# Editing a minibinder against a Verrucomicrobiota ACT domain-containing protein

The surface this binder covers runs across several β-strands of the target, an ACT domain-containing protein from Verrucomicrobiota, and onto the helices and loops beside them. It mixes hydrophobic patches with polar and charged side chains. The 92-residue minibinder meets it mainly with its first helix and first two strands.

Target sequence: MAARAIAARRPDLVKQFSVFTANKMGRLHDLISLLSTHNVDVIALTILDTTDSSIIRLVTDDPERARELLYTNEFAFTESDLLVVELDSATELNRLMSALLEAEININYLYSFIPHPHGKSILAMSMEDGDIAETVLRRHQFRILRQSDISR

Starting binder sequence: QTIYELVLESSKQGTEDSIFIAELQFKEDYLVVYFLLYYGGELSEKNVKEFKDYVKEKYEKFAKENNYEAEIKFTQKSPYSISAIVELRKIH

In silico complex, binder last:
């Protein structure tokens, strides 16, 4: 085994970018426009506003290109992995939340992907115990999405 | 209807001209739902009114029916978007 065994730990998880901006008019619009102009689709986003700043959280279909654009345009940002689940119905969401609660797994926040007219609901979750949560949800036969499931 | 179902329903309010985000945050003793309406063009007064009415109607109703106290605050810092924060605290 020349390669590290640690590299098998799922490098293809869904990437969330957290972009730190001054809380100025039009910063969200500027970021979305930059990505759109360079053919990077915003698949999901959310924002945490503070008094003087904003954290724009986004998921894209081309994280490598997004990273390059953020870097070259001098945005301050970090990356994190999200647990992303495809849901057939609202009943599936209640079942998912029950499974995580029974396992005593805390969720920091959740939001959905921007809907498609004929697509299933896709839920993104941030949590501290992601590896455990993934194991629990797979045991309950939820479909967990990887970055390759949403990238071009 | 659970809070999870309501938030998921809210996340589907967008149109082909808009993005409507609903994010559920878990705090130690209360819940927060964050909303963002983002438009490709500038928001109209009608867009803003409809957004505010939706959030108030749905989440005040949920709070009343499920014994929560709801605090709702709207913020618009851009002509392209408006946000809302709903804090839900269980009444014991």
């Amino acid at each position: 085994m020349a390669a590290r065994a640690i590299a098998a730990r799922r490098p293809d998880l869904v990437k969330q970018f957290s972009v730190f901006t001054a809380n100025k008019m039009g910063r969200l619009h500027d970021l979305i426009s930059l990505l759109s102009t360079h053919n990077v689709d915003v698949i999901a986003l959310t924002i945490l506003d503070t008094t003087d700043s904003s954290i724009i959280r986004l998921v894209t279909d081309d994280p490598e290109r997004a990273r390059e654009l953020l870097y070259t345009n001098e945005f301050a940002f970090t990356e994190s992995d999200l647990l992303v689940v495809e849901l057939d119905s609202a009943t599936e969401l209640n079942r998912l939340m029950s499974a995580l609660l029974e396992a005593e797994i805390n969720i920091n926040y959740l939001y959905s992907f921007i809907p498609h007219p004929h697509g299933k609901s896709i839920l993104a979750m941030s949590m501290e115990d992601g590896d455990i949560a993934e194991t629990v949800l797979r045991r309950h036969q939820f479909r967990i999405l990887r970055q390759s499931d949403i990238s071009r | 209807q659970t809070i999870y179902e309501l938030v998921l329903e809210s996340s589907k309010q967008g149109t082909e001209d808009s993005i409507f985000i609903a994010e559920l945050q878990f705090k130690e003793d209360y819940l927060v739902v964050y909303f963002l309406l983002y438009y490709g063009g500038e928001l109209s007064e009608k867009n803003v009114k409809e957004f505010k009415d939706y959030v108030k109607e749905k989440y005040e109703k949920f709070a009343k029916e499920n014994n929560y106290e709801a605090e709702i605050k709207f913020t618009q810092k851009s002509p392209y978007s408006i946000s809302a924060i709903v804090e839900l605290r269980k009444i014991h």

The structures here are computed rather than measured, so read every effect on binding as a prediction. Each variant is made from the running best and compared with it, beginning with the starting design.

## 1. S83T

Binder Ser83, on strand 4, only grazes target Asp49. For S83T, the model expects binding to hold at about the same level.

Threonine keeps the hydroxyl and adds a methyl, but its contact with Asp49 is just as marginal. Elsewhere, binder Leu36 gains packing against target Leu45 and binder Lys77 forms a salt bridge with target Asp49, without evident benefit. The edit is not kept.

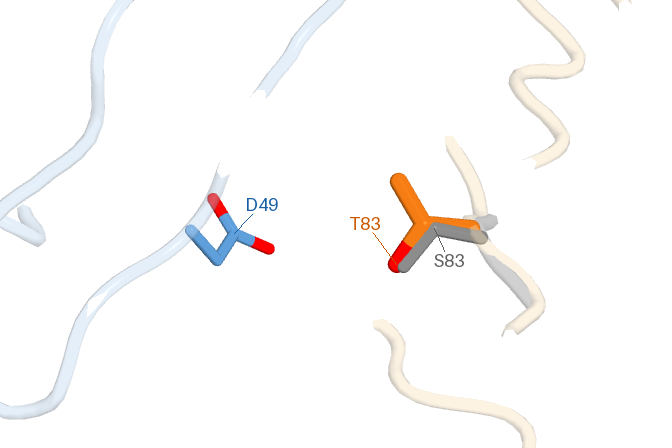
S83T beside target Asp49, with the old side chain in gray, the new one in orange and target residues in blue. Each close-up shows one of several predicted models, with close polar atoms joined by dashes; only those that persist from model to model count as bonds in the text.

## 2. Y38K

Binder Tyr38, on strand 2, lies against target Leu28, His29 and Ile32 and hydrogen-bonds to His29. Predicted engagement of the target wanes in the Y38K variant.

Lysine retains only the Leu28 contact. A thin, charged chain probably cannot cover this partly hydrophobic helix face as the ring does, and the hydrogen bond is gone too. Tyr38 stays.

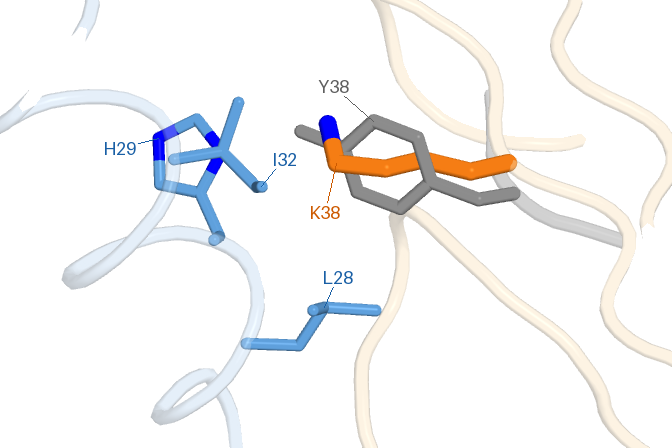
Y38K with target Leu28, His29 and Ile32.

## 3. S11H

Binder Ser11, on helix 1, hydrogen-bonds to target Ser112. What S11H produces, according to the model, is much weaker binding.

Histidine packs against target Ser112 and Phe113 and hydrogen-bonds to their backbone, so the contacts alone do not explain the drop. One possibility is that fitting a polar ring into a serine-sized space costs more than the new interactions return. Ser11 is retained.

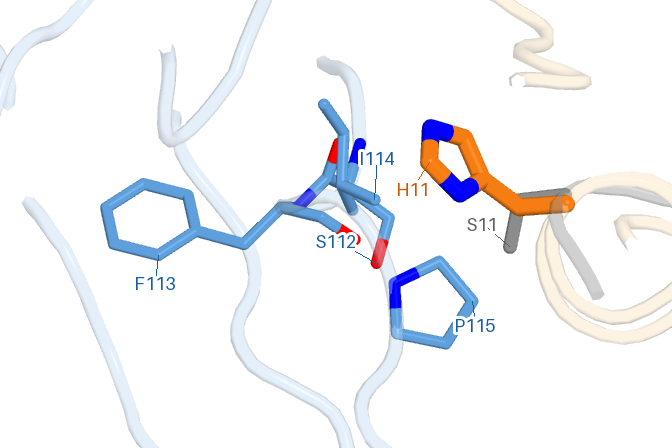
S11H with target Ser112, Phe113, Ile114 and Pro115.

## 4. A22W

The binder is altered by A22W, on strand 1, where alanine lightly brushes target Leu110, Tyr111 and Ser112. Its modelled grip on the target is thereby loosened.

Tryptophan presses against those residues and target Leu123, and hydrogen-bonds to Ser112. However, binder helix 1 loses the packing of Glu5 on target Asn94 and of Leu8 on target Ser121, along with Ser11's hydrogen bond. The bulky indole seems to gain its contacts at the helix's expense, and the edit is dropped.

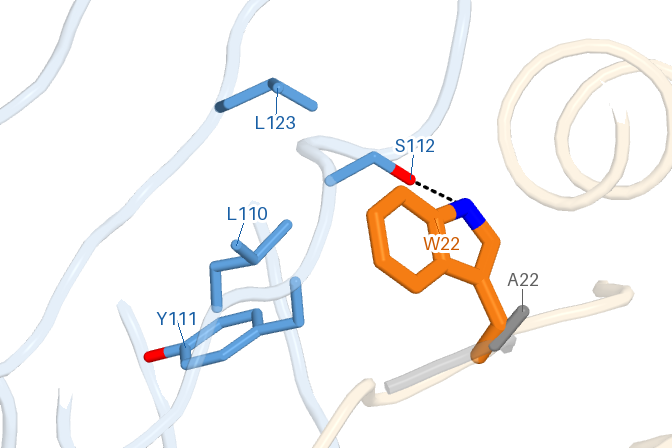
A22W among target Leu110, Tyr111, Ser112 and Leu123.

## 5. L24I

Binder Leu24, on strand 1, meets target Leu110 through both backbone hydrogen bonding and packing. Introducing L24I is predicted to leave binding essentially intact.

Isoleucine preserves both interactions, as suits an equally large hydrophobic residue. Binder Ala22 gains a backbone hydrogen bond to target Ser112, while binder Ser11 loses its bond there and binder Tyr34 comes off target Ile47. These shifts may roughly cancel. The starting design remains the running best.

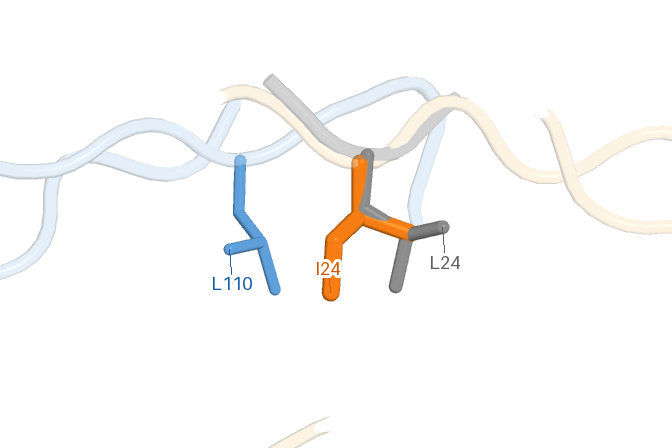
L24I against target Leu110.

## 6. Y4F

Binder Tyr4, on helix 1, rests on target Leu93 and Met97. The Y4F variant's engagement with the target is expected to fade.

Phenylalanine rests on the same residues, so no lost contact accounts for this. The missing hydroxyl may help at a partly exposed edge of the patch, though that is a guess. Tyrosine stays.

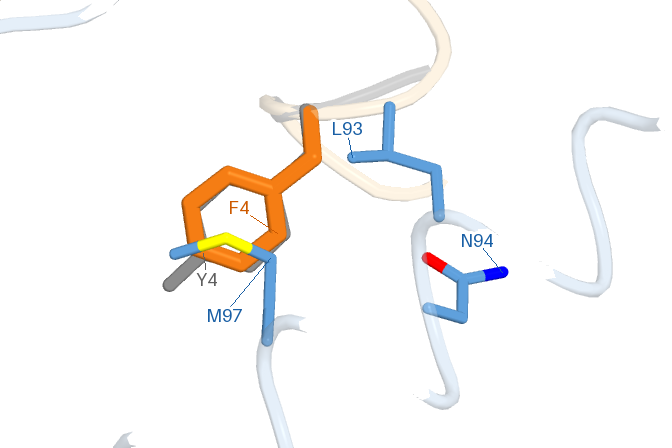
Y4F with target Leu93, Asn94 and Met97.

## 7. L36Y

Binder Leu36, on strand 2, sits against target Ile47. For L36Y, the model expects little change in binding.

Tyrosine sits against Ile47 too, and its hydroxyl finds no new partner on the target. Either side chain apparently supplies enough hydrophobic surface. Leucine is carried forward.

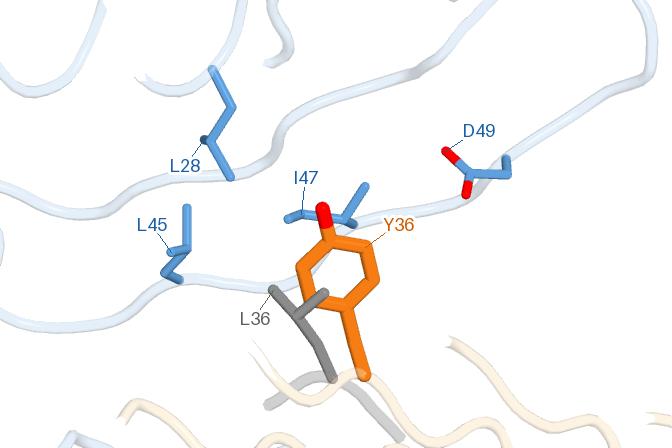
L36Y with target Leu28, Leu45, Ile47 and Asp49.

## 8. L24V

L24V shortens binder Leu24, the strand residue that pairs with and leans on target Leu110. Computed engagement of the target declines in this variant.

Valine keeps the backbone pairing and still touches Leu110. Since isoleucine is tolerated, branching near the backbone is unlikely to be the problem; more plausibly, the smaller side chain fills the space less well. The running best is unchanged.

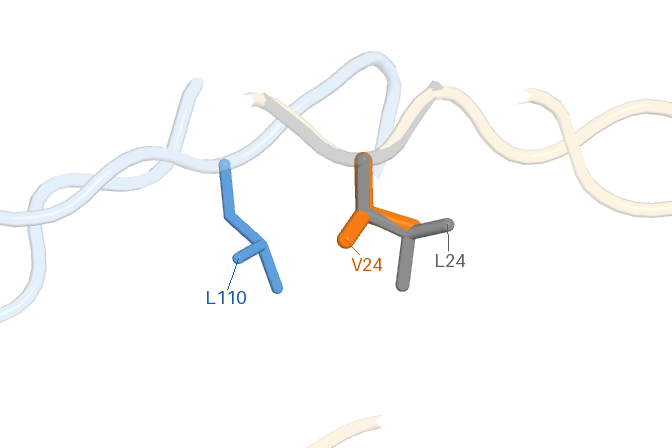
L24V against target Leu110.

## 9. L24T

L24T puts a hydroxyl where binder Leu24 meets target Leu110. What it produces in the prediction is weaker binding.

Both the backbone pairing and the packing survive. Threonine is about as small as valine and more polar, so the variants at this position together suggest a need for leucine-sized hydrophobic bulk. Leu24 stays.

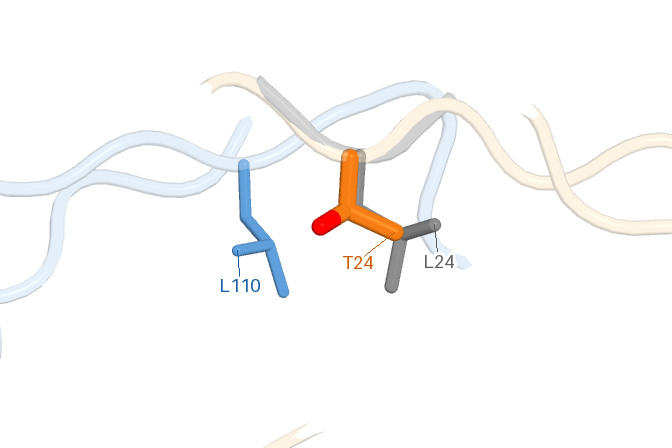
L24T against target Leu110.

## 10. G40K

The binder is altered by G40K, in a loop where glycine makes only glancing contact with target His29. Its predicted grip on the target tightens.

Lysine merely skims target His29 and Ser36, with no hydrogen bond or salt bridge to explain the gain. It may restrain the loop or offer favorable charge at the wet rim of the interface. The G40K variant becomes the running best.

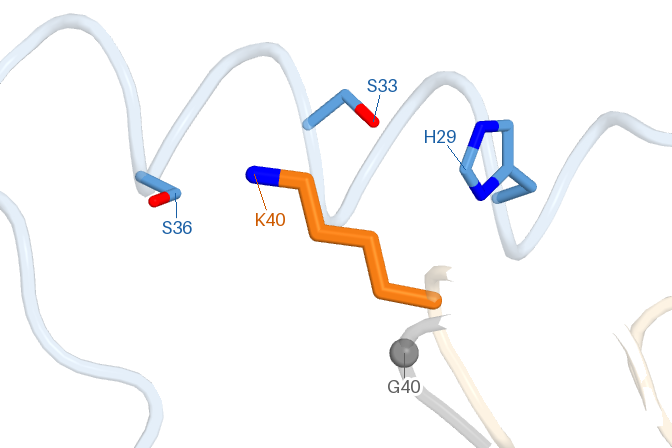
G40K near target His29, Ser33 and Ser36.

## 11. K40V

Binder Lys40 now sits at the fringe of target His29 and Ser36. Introducing K40V is expected to lower binding.

Valine has only faint contact with His29. Like glycine, it lacks lysine's reach and charge, which suggests that these matter more than simply having a side chain here. Lys40 is kept.

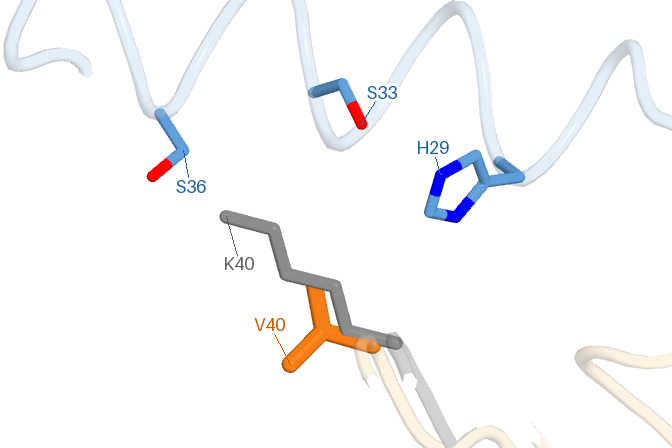
K40V near target His29, Ser33 and Ser36.

## 12. Y38I

Y38I replaces the binder tyrosine that covers target Leu28, His29 and Ile32 and hydrogen-bonds to His29. In the model, this variant's engagement with the target fades.

Isoleucine hardly reaches target Leu28, Ile32 and Leu45, and the hydrogen bond disappears. Taken with Y38K, this implies that neither length nor hydrophobicity alone can substitute for a broad ring with a polar tip. Tyr38 remains.

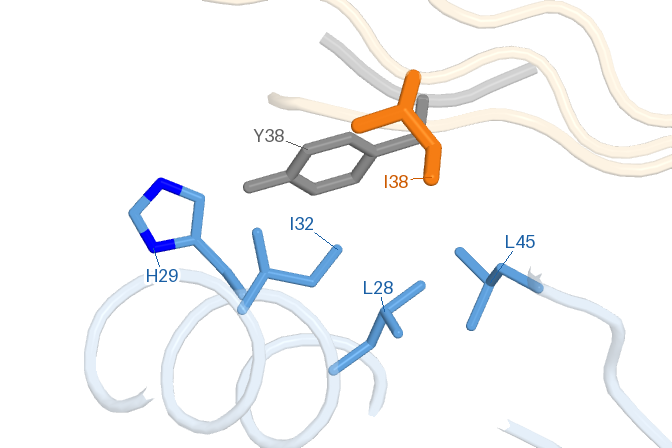
Y38I with target Leu28, His29, Ile32 and Leu45.

## 13. A22D

Binder Ala22 is just within reach of target Leu110, Tyr111 and Ser112. For A22D, the model expects binding to fall.

Aspartate makes the same slight contacts. Binder Lys12 loses its hydrogen bond to target Ser121, although binder Lys77 gains a salt bridge with target Asp49. The site is probably a confined one, unsuited to either an unpaired charge or tryptophan's bulk. Alanine stays.

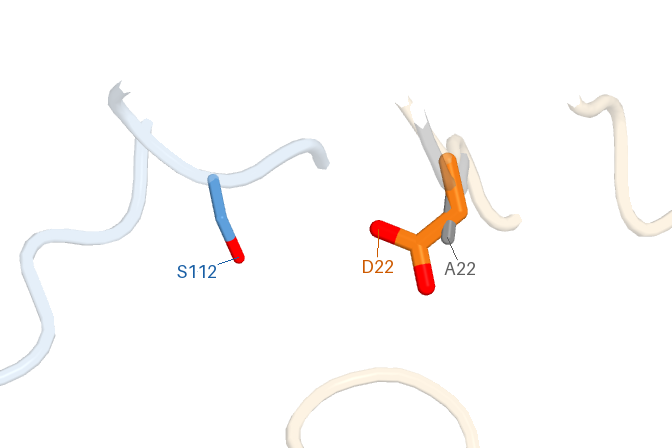
A22D beside target Ser112.

## 14. Q25N

Binder Gln25, on strand 1, brushes target Asn108 and Tyr109. Predicted engagement of the target intensifies in the Q25N variant.

Asparagine touches the same residues just as lightly, and binder Tyr34 loses its packing on target Ile47, so the contacts offer no clear reason. A shorter amide may be easier to settle beside the paired strands. The running best is now G40K+Q25N.

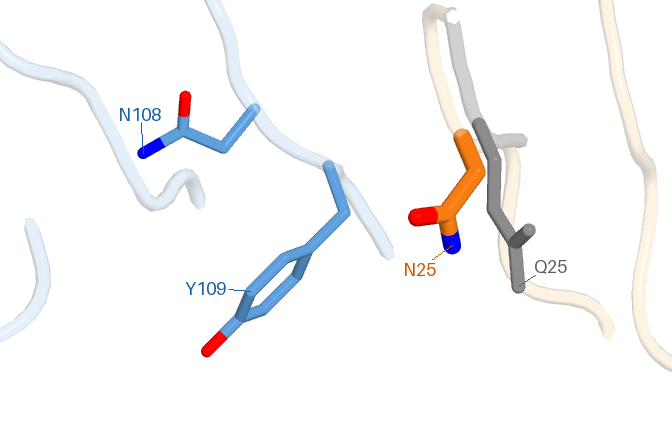
Q25N with target Asn108 and Tyr109.

## 15. S78W

Binder Ser78, in a loop, lies against target Met25. What S78W produces is weaker computed binding.

Tryptophan spreads over target Met25, Leu28 and His29. Meanwhile, binder Leu36 loses its packing on Leu28, and binder Tyr38 its packing on His29. As with A22W, a large ring appears to compete for surface that its neighbors already use. The edit is discarded.

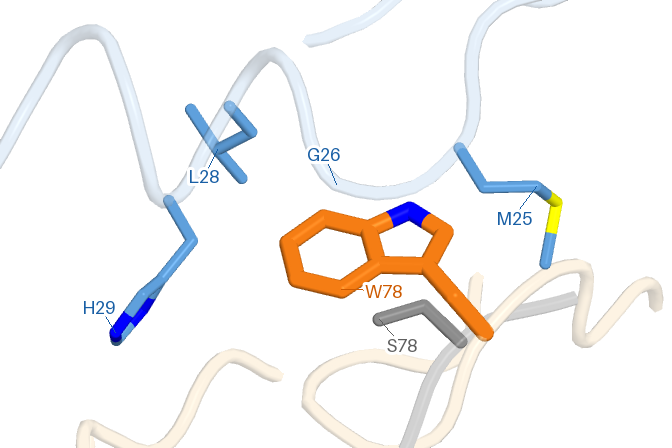
S78W with target Met25, Gly26, Leu28 and His29.

## 16. I21G

The binder is altered by I21G, which removes a strand 1 side chain lying against target Leu45 and Thr46. Its modelled grip on the target is greatly tightened.

Glycine scarcely meets either residue, but packing is gained elsewhere: binder Glu23 on target Arg57, binder Asn25 on target Tyr109, and binder Tyr38 on target Leu28. Isoleucine may have been propping the surfaces apart, or glycine's flexibility may let the strand seat better. I21G joins the running best.

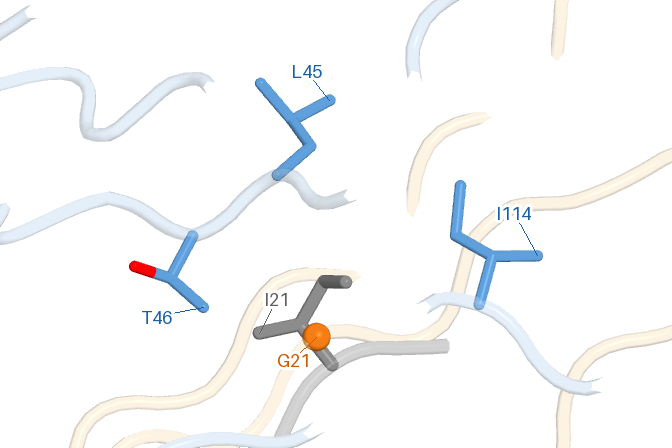
I21G with target Leu45, Thr46 and Ile114.

## 17. L8T

Binder Leu8, on helix 1, nestles against target Leu93 and Ser121. Introducing L8T is predicted to leave binding about where it is.

Threonine only grazes target Leu93, Ser112 and Leu123, while binder Glu5 gains packing on target Ala90. A small adjustment of the helix may offset the lost bulk. The edit is not carried forward.

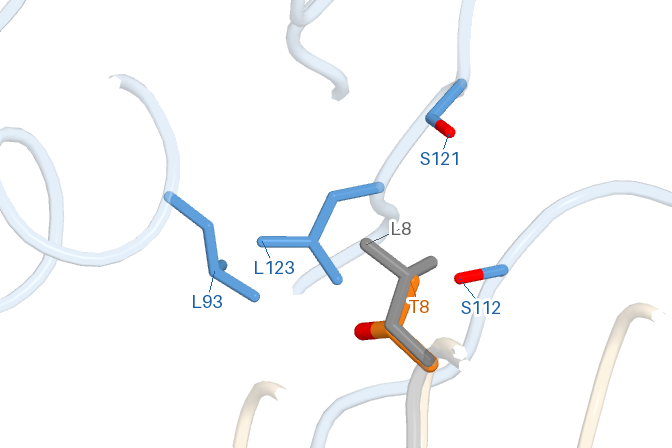
L8T with target Leu93, Ser112, Ser121 and Leu123.

## The overall best design

The best design is I21G+Q25N+G40K. It is predicted to bind far better than the starting design, and its interface is modelled with confidence.

Final binder sequence: QTIYELVLESSKQGTEDSIFGAELNFKEDYLVVYFLLYYKGELSEKNVKEFKDYVKEKYEKFAKENNYEAEIKFTQKSPYSISAIVELRKIH

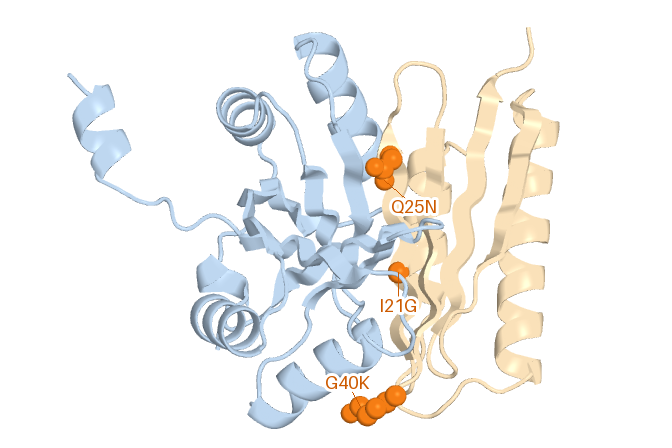
The final complex, with the target in pale blue, the binder in pale orange and the I21G, Q25N and G40K sites as orange spheres.

## What this target wants from a binder

The predictions favor an interface built around binder strand 1. Its Leu24 and Phe26 pair with the backbone of target Leu110 and Asn108, respectively, while its Glu23 hydrogen-bonds to target Thr46 and forms a salt bridge with target Arg57. Binder Glu23 and Phe26 are never edited, so their importance is inferred from contacts alone. Along this strand, the model prefers glycine over isoleucine at 21, small uncharged alanine at 22, leucine or isoleucine at 24, and asparagine over glutamine at 25.

Around the strand, it favors binder Tyr4 on target Leu93 and Met97, compact binder Ser11 at target Ser112, and binder Tyr38 across target Leu28, His29 and Ile32. Lysine is the best residue tried at binder position 40, while positions 8, 36 and 83 tolerate the replacements tested.

The predictions argue against large rings at binder positions 11, 22 and 78, an acid at 22, a smaller side chain at 24, and giving up the tyrosine at 4 or 38. Judge an edit by the whole interface: here, a residue that adds contacts can cost its neighbors theirs, and removing a side chain can accompany better packing elsewhere.